A glycine, with no side chain to cover its backbone, sits near the start of a helix in the terminase small subunit from Streptomycetaceae. Around it lies a mostly helical site that mixes hydrophobic side chains with lysines and an arginine.

The target sequence: MIADEVRAELDNLAVTSISPGMAAVAVKLAETLDALESGDSPTSQAVVADKLATIMARLRVLAPVKSEGDSVDDIARQRDKRRAEAQSRATGSD

The starting binder, a 90-residue minibinder: SKEIVKNAKKAKKAIDKYAKKNPDLPELANMMDAVDAAETLAKLGGLDLGGVADGVADQLQDIEDAVDLDDPDAQEMISRLRKFIKALRS

The two are predicted to dock like this:
């Protein structure tokens, strides 16, 4: 299944915690492509496959350097700083 | 699904407008790609997009943390993304 292969690659790249929206879209696109392969919709297959390839290429650019730790630590620290500043000001939403 | 497509187009326009003023924010390009891909799913009749909505909401937090919240273009972008997330969940 393409969806199983995509899930495995997302785990290997360690990108799901960094870009959960793009990761979720990639899985859904792969599931859609698996379903279309059992039908006969070549135009839809090409559109879905192109979007999946685009998303996966973006995720490979975002991926940390093979879990060596340094890049991921920097991103996590910056993210924590920005979230802490934003949350201390904007906690009043319903 | 027509509401998801409508909100996706509005969100993409707002992201593009802010991104032209702020080209150094990769979060905007990542969100643009996610919104565009979700729009494609909606056009194909995808209905179970709650997981996508949750992931987009988490990415929206990164955008809120990175942008100038006093900029009206940032406010419009955030508002459109919130409406898009709501449409994905409906």
């Amino acid at each position: 299944m393409i969806a199983d292969e995509v899930r495995a690659e997302l785990d290997n790249l360690a990108v799901t915690s960094i870009s959960p929206g793009m990761a979720a879209v990639a899985v859904k696109l792969a599931e859609t492509l698996d379903a279309l392969e059992s039908g006969d919709s070549p135009t839809s297959q090409a559109v879905v496959a192109d979007k999946l390839a685009t998303i996966m290429a973006r995720l490979r650019v975002l991926a940390p350097v093979k879990s060596e730790g340094d890049s991921v630590d920097d991103i996590a620290r910056q993210r924590d700083k920005r979230r802490a500043e934003a949350q201390s000001r904007a906690t009043g939403s319903d | 699904s027509k509401e998801i497509v409508k909100n996706a187009k509005k969100a993409k326009k707002a992201i593009d407008k802010y991104a032209k003023k702020n080209p150094d924010l990769p979060e905007l390009a990542n969100m643009m790609d996610a919104v565009d891909a979700a729009e494609t799913l909606a056009k194909l009749g995808g209905l179970d997009l709650g997981g996508v909505a949750d992931g987009v909401a988490d990415q929206l937090q990164d955008i809120e943390d990175a942008v100038d919240l006093d900029d009206p273009d940032a406010q419009e972008m955030i508002s459109r993304l919130r409406k898009f997330i709501k449409a994905l969940r409906s």

The binder meets the site through its second and third helices and the loop between them. Every structure and outcome here is computed by a model, and none is measured.

## Design 1

What does p.Ala29Thr/p.Asp58Asn do, with one edit in each of these helices?

Prediction: Binding is essentially unchanged. Binder Thr29 only grazes target Arg58, as alanine does, and binder Asn58 rests against target Pro20 just like aspartate. That contact seems not to need a charge. The starting binder stays.

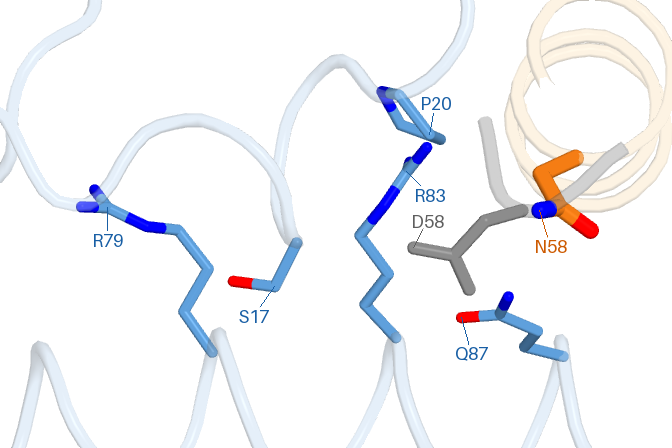
The p.Asp58Asn edit near target Ser17 and Pro20, with the old side chain gray, the new one orange and target residues blue. Each close-up shows one of several predicted models, with close polar atoms joined by dashes; the description keeps to bonds found in a majority of the models.

## Design 2

How does p.Ala29Glu/p.Ala38Phe, both in helix 2, compare?

Prediction: It performs about the same in silico. Glu29 forms a salt bridge with target Arg58, and Phe38 reaches target Val25. However, binder Val52 loses Val25 and binder Asp48 loses its salt bridge to target Lys28, so gains and losses may cancel.

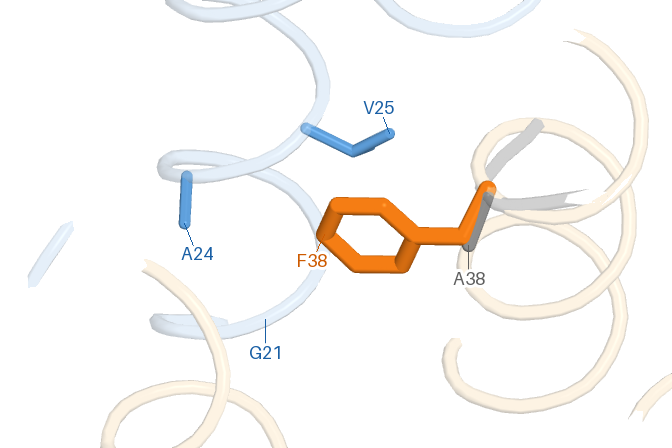
The p.Ala38Phe edit with target Gly21, Ala24 and Val25.

## Design 3

What about p.Ala29His/p.Asp36Glu, along the same helix?

Prediction: The modelled interaction holds level. Neither new side chain keeps a steady hold on the target, and the salt bridge from binder Asp36 to target Lys51 disappears. That charge pair looks dispensable.

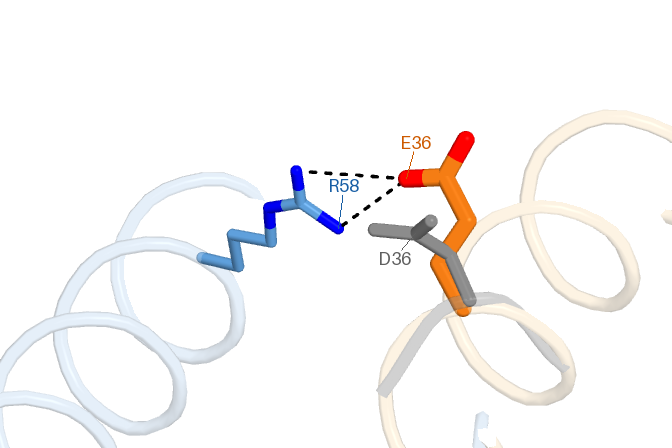
The p.Asp36Glu edit with target Arg58, the old binder laid onto the new pose.

## Design 4

What happens with p.Asp33Leu/p.Leu41Phe in helix 2?

Prediction: The pair is expected to reduce affinity and is dropped. Leu33 trades a salt bridge with target Arg58 for packing against Thr54, Ile55 and Arg58. Phe41 keeps target Lys28 but loses Leu29, while binder Ala37 and Val52 slip off target Val25 and Ala24, respectively. The ring may fit poorly, but either edit could be responsible.

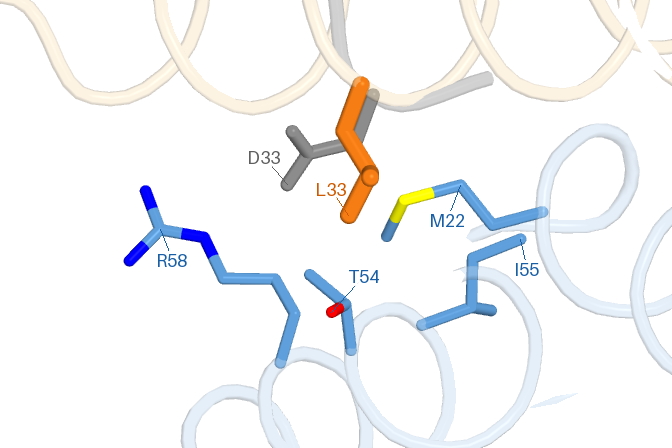
The p.Asp33Leu edit with target Met22, Thr54, Ile55 and Arg58.

## Design 5

Does p.Asp62Glu/p.Asp65Trp, late in helix 3, make a difference?

Prediction: Very little, by the model. Binder position 62 loses its faint touch on target Ile18, and position 65 has no lasting contact as either aspartate or tryptophan. A large side chain offers little when it finds no partner.

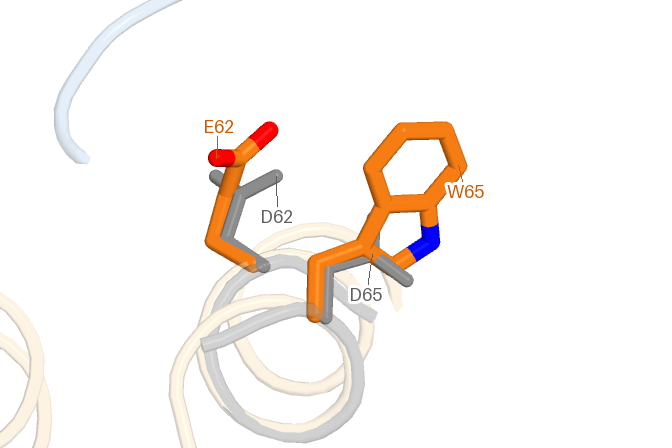
The p.Asp62Glu/p.Asp65Trp edits, the old binder laid onto the new pose, with no target residue close enough to draw.

## Design 6

How does p.Glu27Asp/p.Asp48Trp, in helix 2 and the loop, fare?

Prediction: Affinity is expected to stay about the same. Binder position 27 remains out of contact. Trp48 gives up the salt bridge to target Lys28 but keeps the backbone hydrogen bond, which needs no particular side chain.

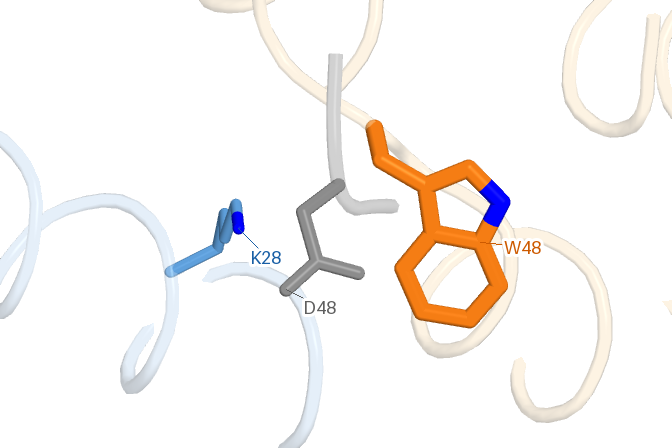
The p.Asp48Trp edit beside target Lys28.

## Design 7

And p.Ala29Gln/p.Asp48His?

Prediction: Binding is again unchanged. Gln29 merely brushes target Arg58, and His48 keeps the backbone bond to target Lys28 without the salt bridge. Both binder positions appear tolerant.

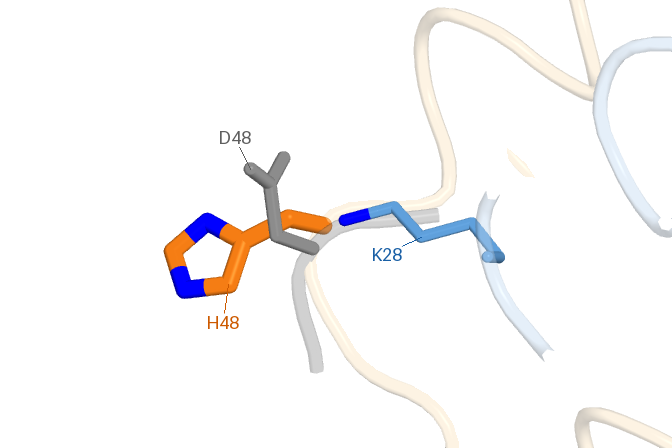
The p.Asp48His edit beside target Lys28.

## Design 8

What comes of p.Asp62Glu/p.Asp65Ala in helix 3?

Prediction: It matches the best design so far in silico. Glu62 skims target Ile18, and Ala65 has no stable partner. With tiny and bulky residues faring alike, binder position 65 seems to lie outside the interface.

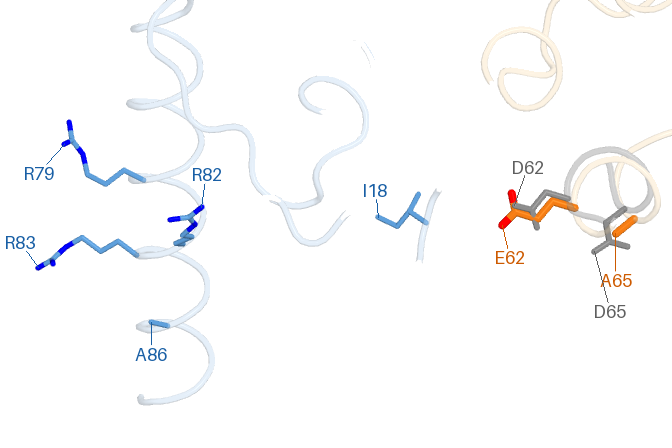
The p.Asp62Glu/p.Asp65Ala edits with target Ile18, Arg79, Arg82 and Arg83.

## Design 9

What does p.Gly55Leu/p.Asp65Asn do to the same helix?

Prediction: The binder is far less likely to bind, by the model, which finds no reliable placement for it. Binder Gly55 normally meets target Gly21 in a backbone-to-backbone hydrogen bond, and so close an approach probably leaves no room for leucine. Given the tolerance at position 65, p.Gly55Leu is the likelier cause.

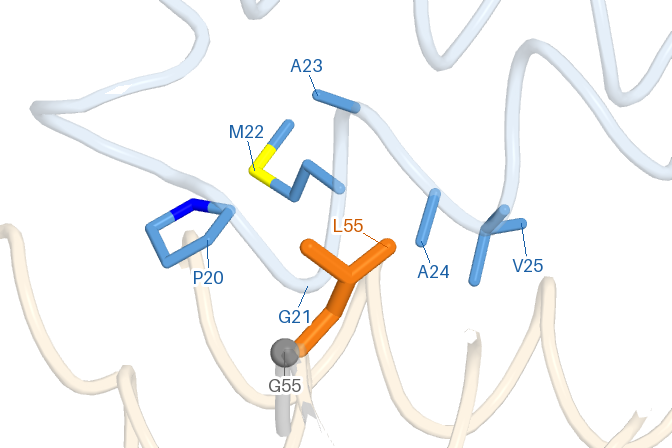
The p.Gly55Leu edit, laid onto the earlier pose, with target Pro20, Gly21, Met22 and Val25.

## Design 10

How does p.Leu41Phe/p.Asp65Asn turn out?

Prediction: Binding is reduced, and the model cannot settle on a complex. Binder Leu41 normally nestles against target Lys28 and Leu29. Both designs with phenylalanine here underperform in silico, suggesting that a rigid ring suits the spot poorly, although neither tests it alone.

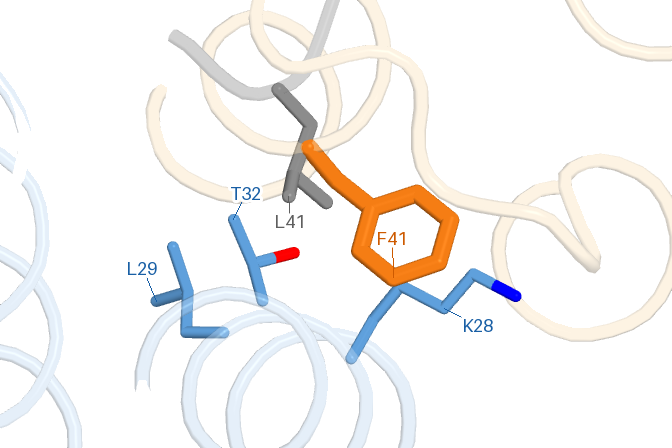
The p.Leu41Phe edit, laid onto the earlier pose, with target Lys28, Leu29 and Thr32.

## Design 11

What is the effect of p.Val52Arg/p.Asp58Trp in helix 3?

Prediction: The modelled interaction gets much weaker, with no trustworthy pose. Binder Val52 normally covers target Ala24 and Val25, a greasy patch close to Lys28 and an unlikely home for a long, positive arginine. Tryptophan could also crowd target Pro20, and the two effects cannot be separated. The starting binder remains the best design so far.

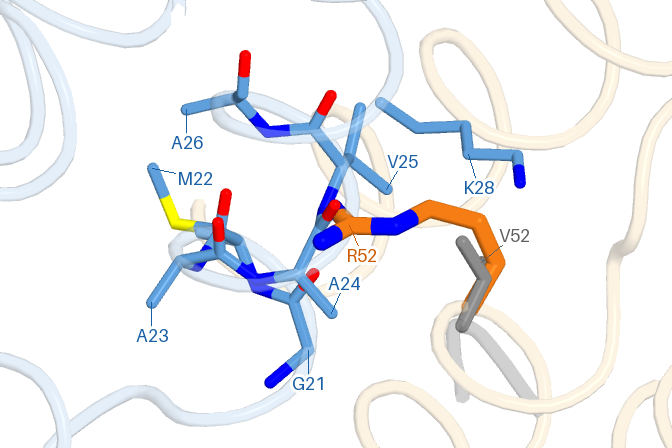
The p.Val52Arg edit, laid onto the earlier pose, with target Ala24, Val25 and Lys28.

## Design 12

What follows from p.Asn30Asp/p.Gln59Ser, in helices 2 and 3?

Prediction: Binding is improved. Binder position 30 leaves target Leu62 to lie against Met22 and form a salt bridge with Arg58. The shorter Ser59 keeps a hydrogen bond to the backbone of target Gly21, while giving up glutamine's contacts with Pro20 and Met22. Binder Leu41 also gains target Thr32.

The new charge pair and a closer fit are both plausible reasons. The two edits are carried forward in the best design so far.

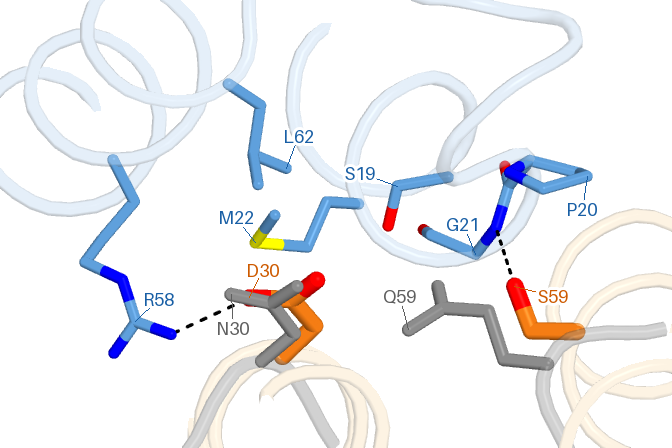
The p.Asn30Asp/p.Gln59Ser edits with target Pro20, Gly21, Met22, Arg58 and Leu62.

## Design 13

On this background, what does p.Asp33Leu/p.Val56Ile do?

Prediction: The pair is expected to enhance affinity greatly, and both edits are kept. Leu33 replaces a salt bridge to target Arg58 with packing against Met22 and Arg58, and binder Asp30 now lies along that arginine too. Ile56, like valine, hardly reaches target Gly21.

With Asp30 supplying the charge, position 33 may be free to bury hydrophobic surface. The same leucine appears in the weaker-predicted design 4, but there it comes with Phe41 and without Asp30. Ile56 may also contribute, since neither edit is isolated.

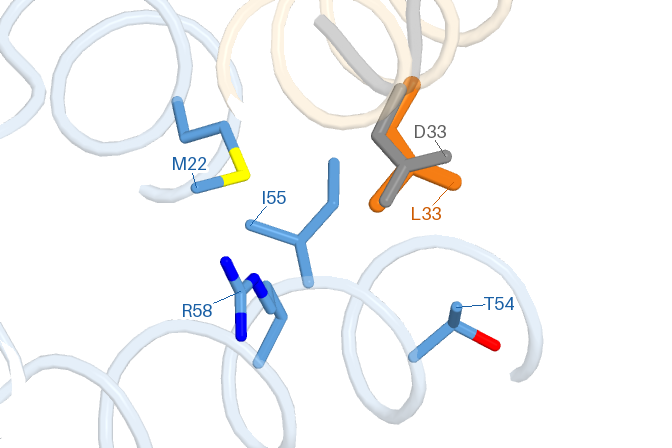
The p.Asp33Leu edit with target Met22, Thr54, Ile55 and Arg58.

## Design 14

Where does p.Gly51Glu/p.Asp62Asn, in helix 3, land?

Prediction: It ties with the best design so far in silico. Binder Glu51 only skims target Ala24, and Asn62 brushes target Ser17, Ile18 and Pro20. Binder Leu47 and Leu49 lose their contacts with target Lys28, at no evident cost.

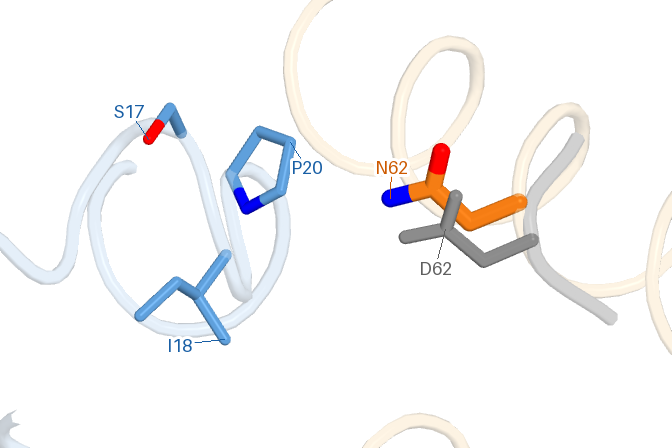
The p.Asp62Asn edit with target Ser17, Ile18 and Pro20.

## Design 15

What about p.Pro26Lys/p.Gly51Asp, early in helices 2 and 3?

Prediction: The modelled interaction is about as strong as before. Binder positions 26 and 51 stay at the fringe, near target Arg58 and Ala24, respectively. Unlike Gly55, this glycine seems to have room for a side chain.

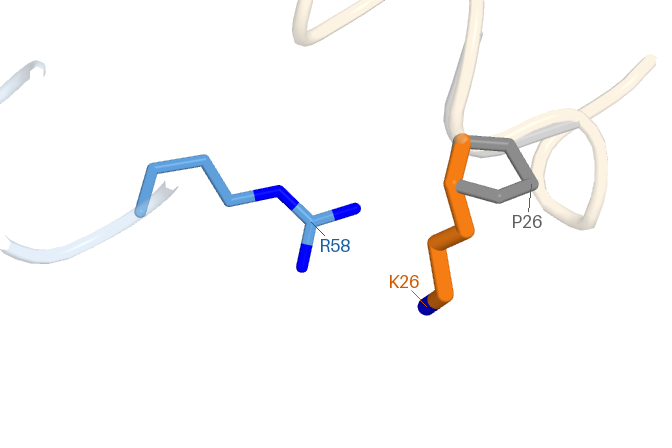
The p.Pro26Lys edit with target Arg58, the old binder laid onto the new pose.

## Design 16

How does the binder respond to p.Leu41Asn/p.Asp62Glu?

Prediction: Binding is sharply reduced. Asn41 still touches target Lys28 and Leu29 and forms a hydrogen bond with Thr32, but that probably cannot repay burying a polar amide in place of leucine. Glu62 loses only a glancing contact with target Ile18 and is tolerated in earlier designs, so suspicion falls on position 41.

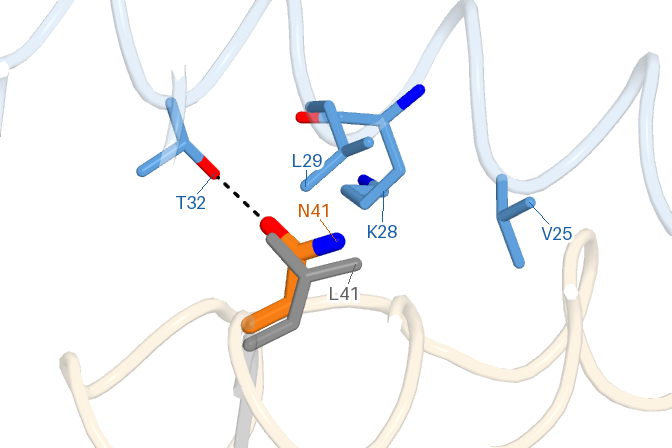
The p.Leu41Asn edit with target Val25, Lys28, Leu29 and Thr32.

## Design 17

What does p.Asp30Phe/p.Leu47Ile, in helix 2 and the loop, bring?

Prediction: It underperforms by a wide margin in silico. Phe30 spreads over target Ile18, Ser19, Met22 and Leu62 but forfeits the salt bridge, leaving Arg58 without its acidic partner. Ile47 leans on target Lys28 in place of leucine's backbone hydrogen bond. Designs 14 and 15 lose that bond without a predicted penalty, which points toward position 30.

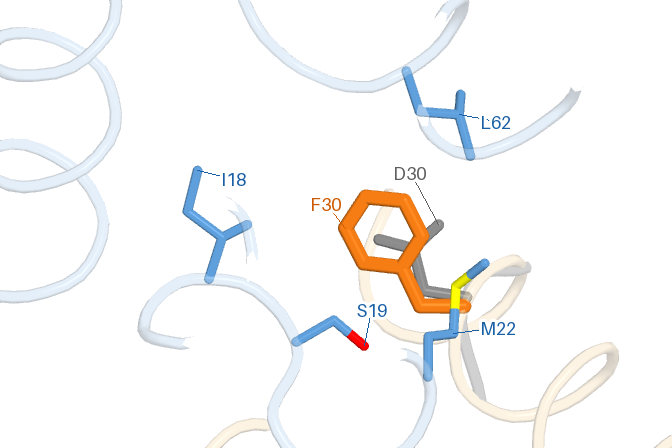
The p.Asp30Phe edit with target Ile18, Ser19, Met22 and Leu62, the old binder laid onto the new pose.

## Design 18

How does p.Leu44Asn/p.Ser59Asn, in helices 2 and 3, compare?

Prediction: The modelled interaction gets weaker. Binder Asn44 hydrogen-bonds to target Ser44 and presses against Val48, where leucine makes only light contact. Asn59 keeps the bond to target Gly21 and adds Pro20, while binder Asp30 loses its packing against Arg58. These mostly added contacts do not clearly explain the decline, and neither edit is kept.

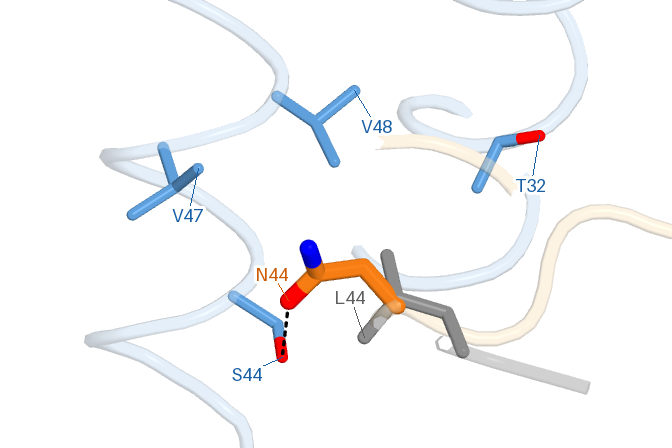
The p.Leu44Asn edit with target Thr32, Ser44, Val47 and Val48.

## The resulting binder

The overall best is design 13, which carries p.Asn30Asp/p.Asp33Leu/p.Val56Ile/p.Gln59Ser. Its predicted binding is much improved over the start, and the model is confident in its interface.

Its sequence: SKEIVKNAKKAKKAIDKYAKKNPDLPELADMMLAVDAAETLAKLGGLDLGGVADGIADSLQDIEDAVDLDDPDAQEMISRLRKFIKALRS

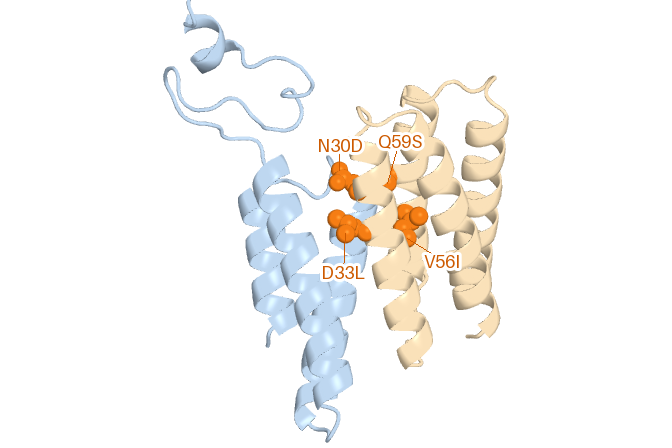
The whole final complex, with the target pale blue, the binder pale orange and the side chains that differ from the start as orange spheres.

## What this target wants

Around target Met22 and Arg58, the predictions favor an acid beside an aliphatic side chain: binder Asp30 for the salt bridge and Leu33 for packing. At target Gly21 they favor a close approach, with glycine at binder position 55 and a small hydrogen-bonding residue, serine, at 59. Ile56 belongs to the best combination, though its own role is unclear.

The patch formed by target Val25, Lys28, Leu29 and Thr32 is covered by binder Ala37, Leu41 and Val52, and compact nonpolar side chains appear to suit it. The salt bridges from binder positions 36 and 48 look optional, and positions 29, 51, 62 and 65 accept varied residues.

The predictions argue against bulk at binder position 55, a ring or an amide at 41, arginine at 52 together with tryptophan at 58, and trading the acid at 30 for a ring. Each of these lessons is inferred from paired edits. Across them, extra contacts alone do not improve predicted binding, and matching each side chain's size and polarity to its surroundings seems to matter more.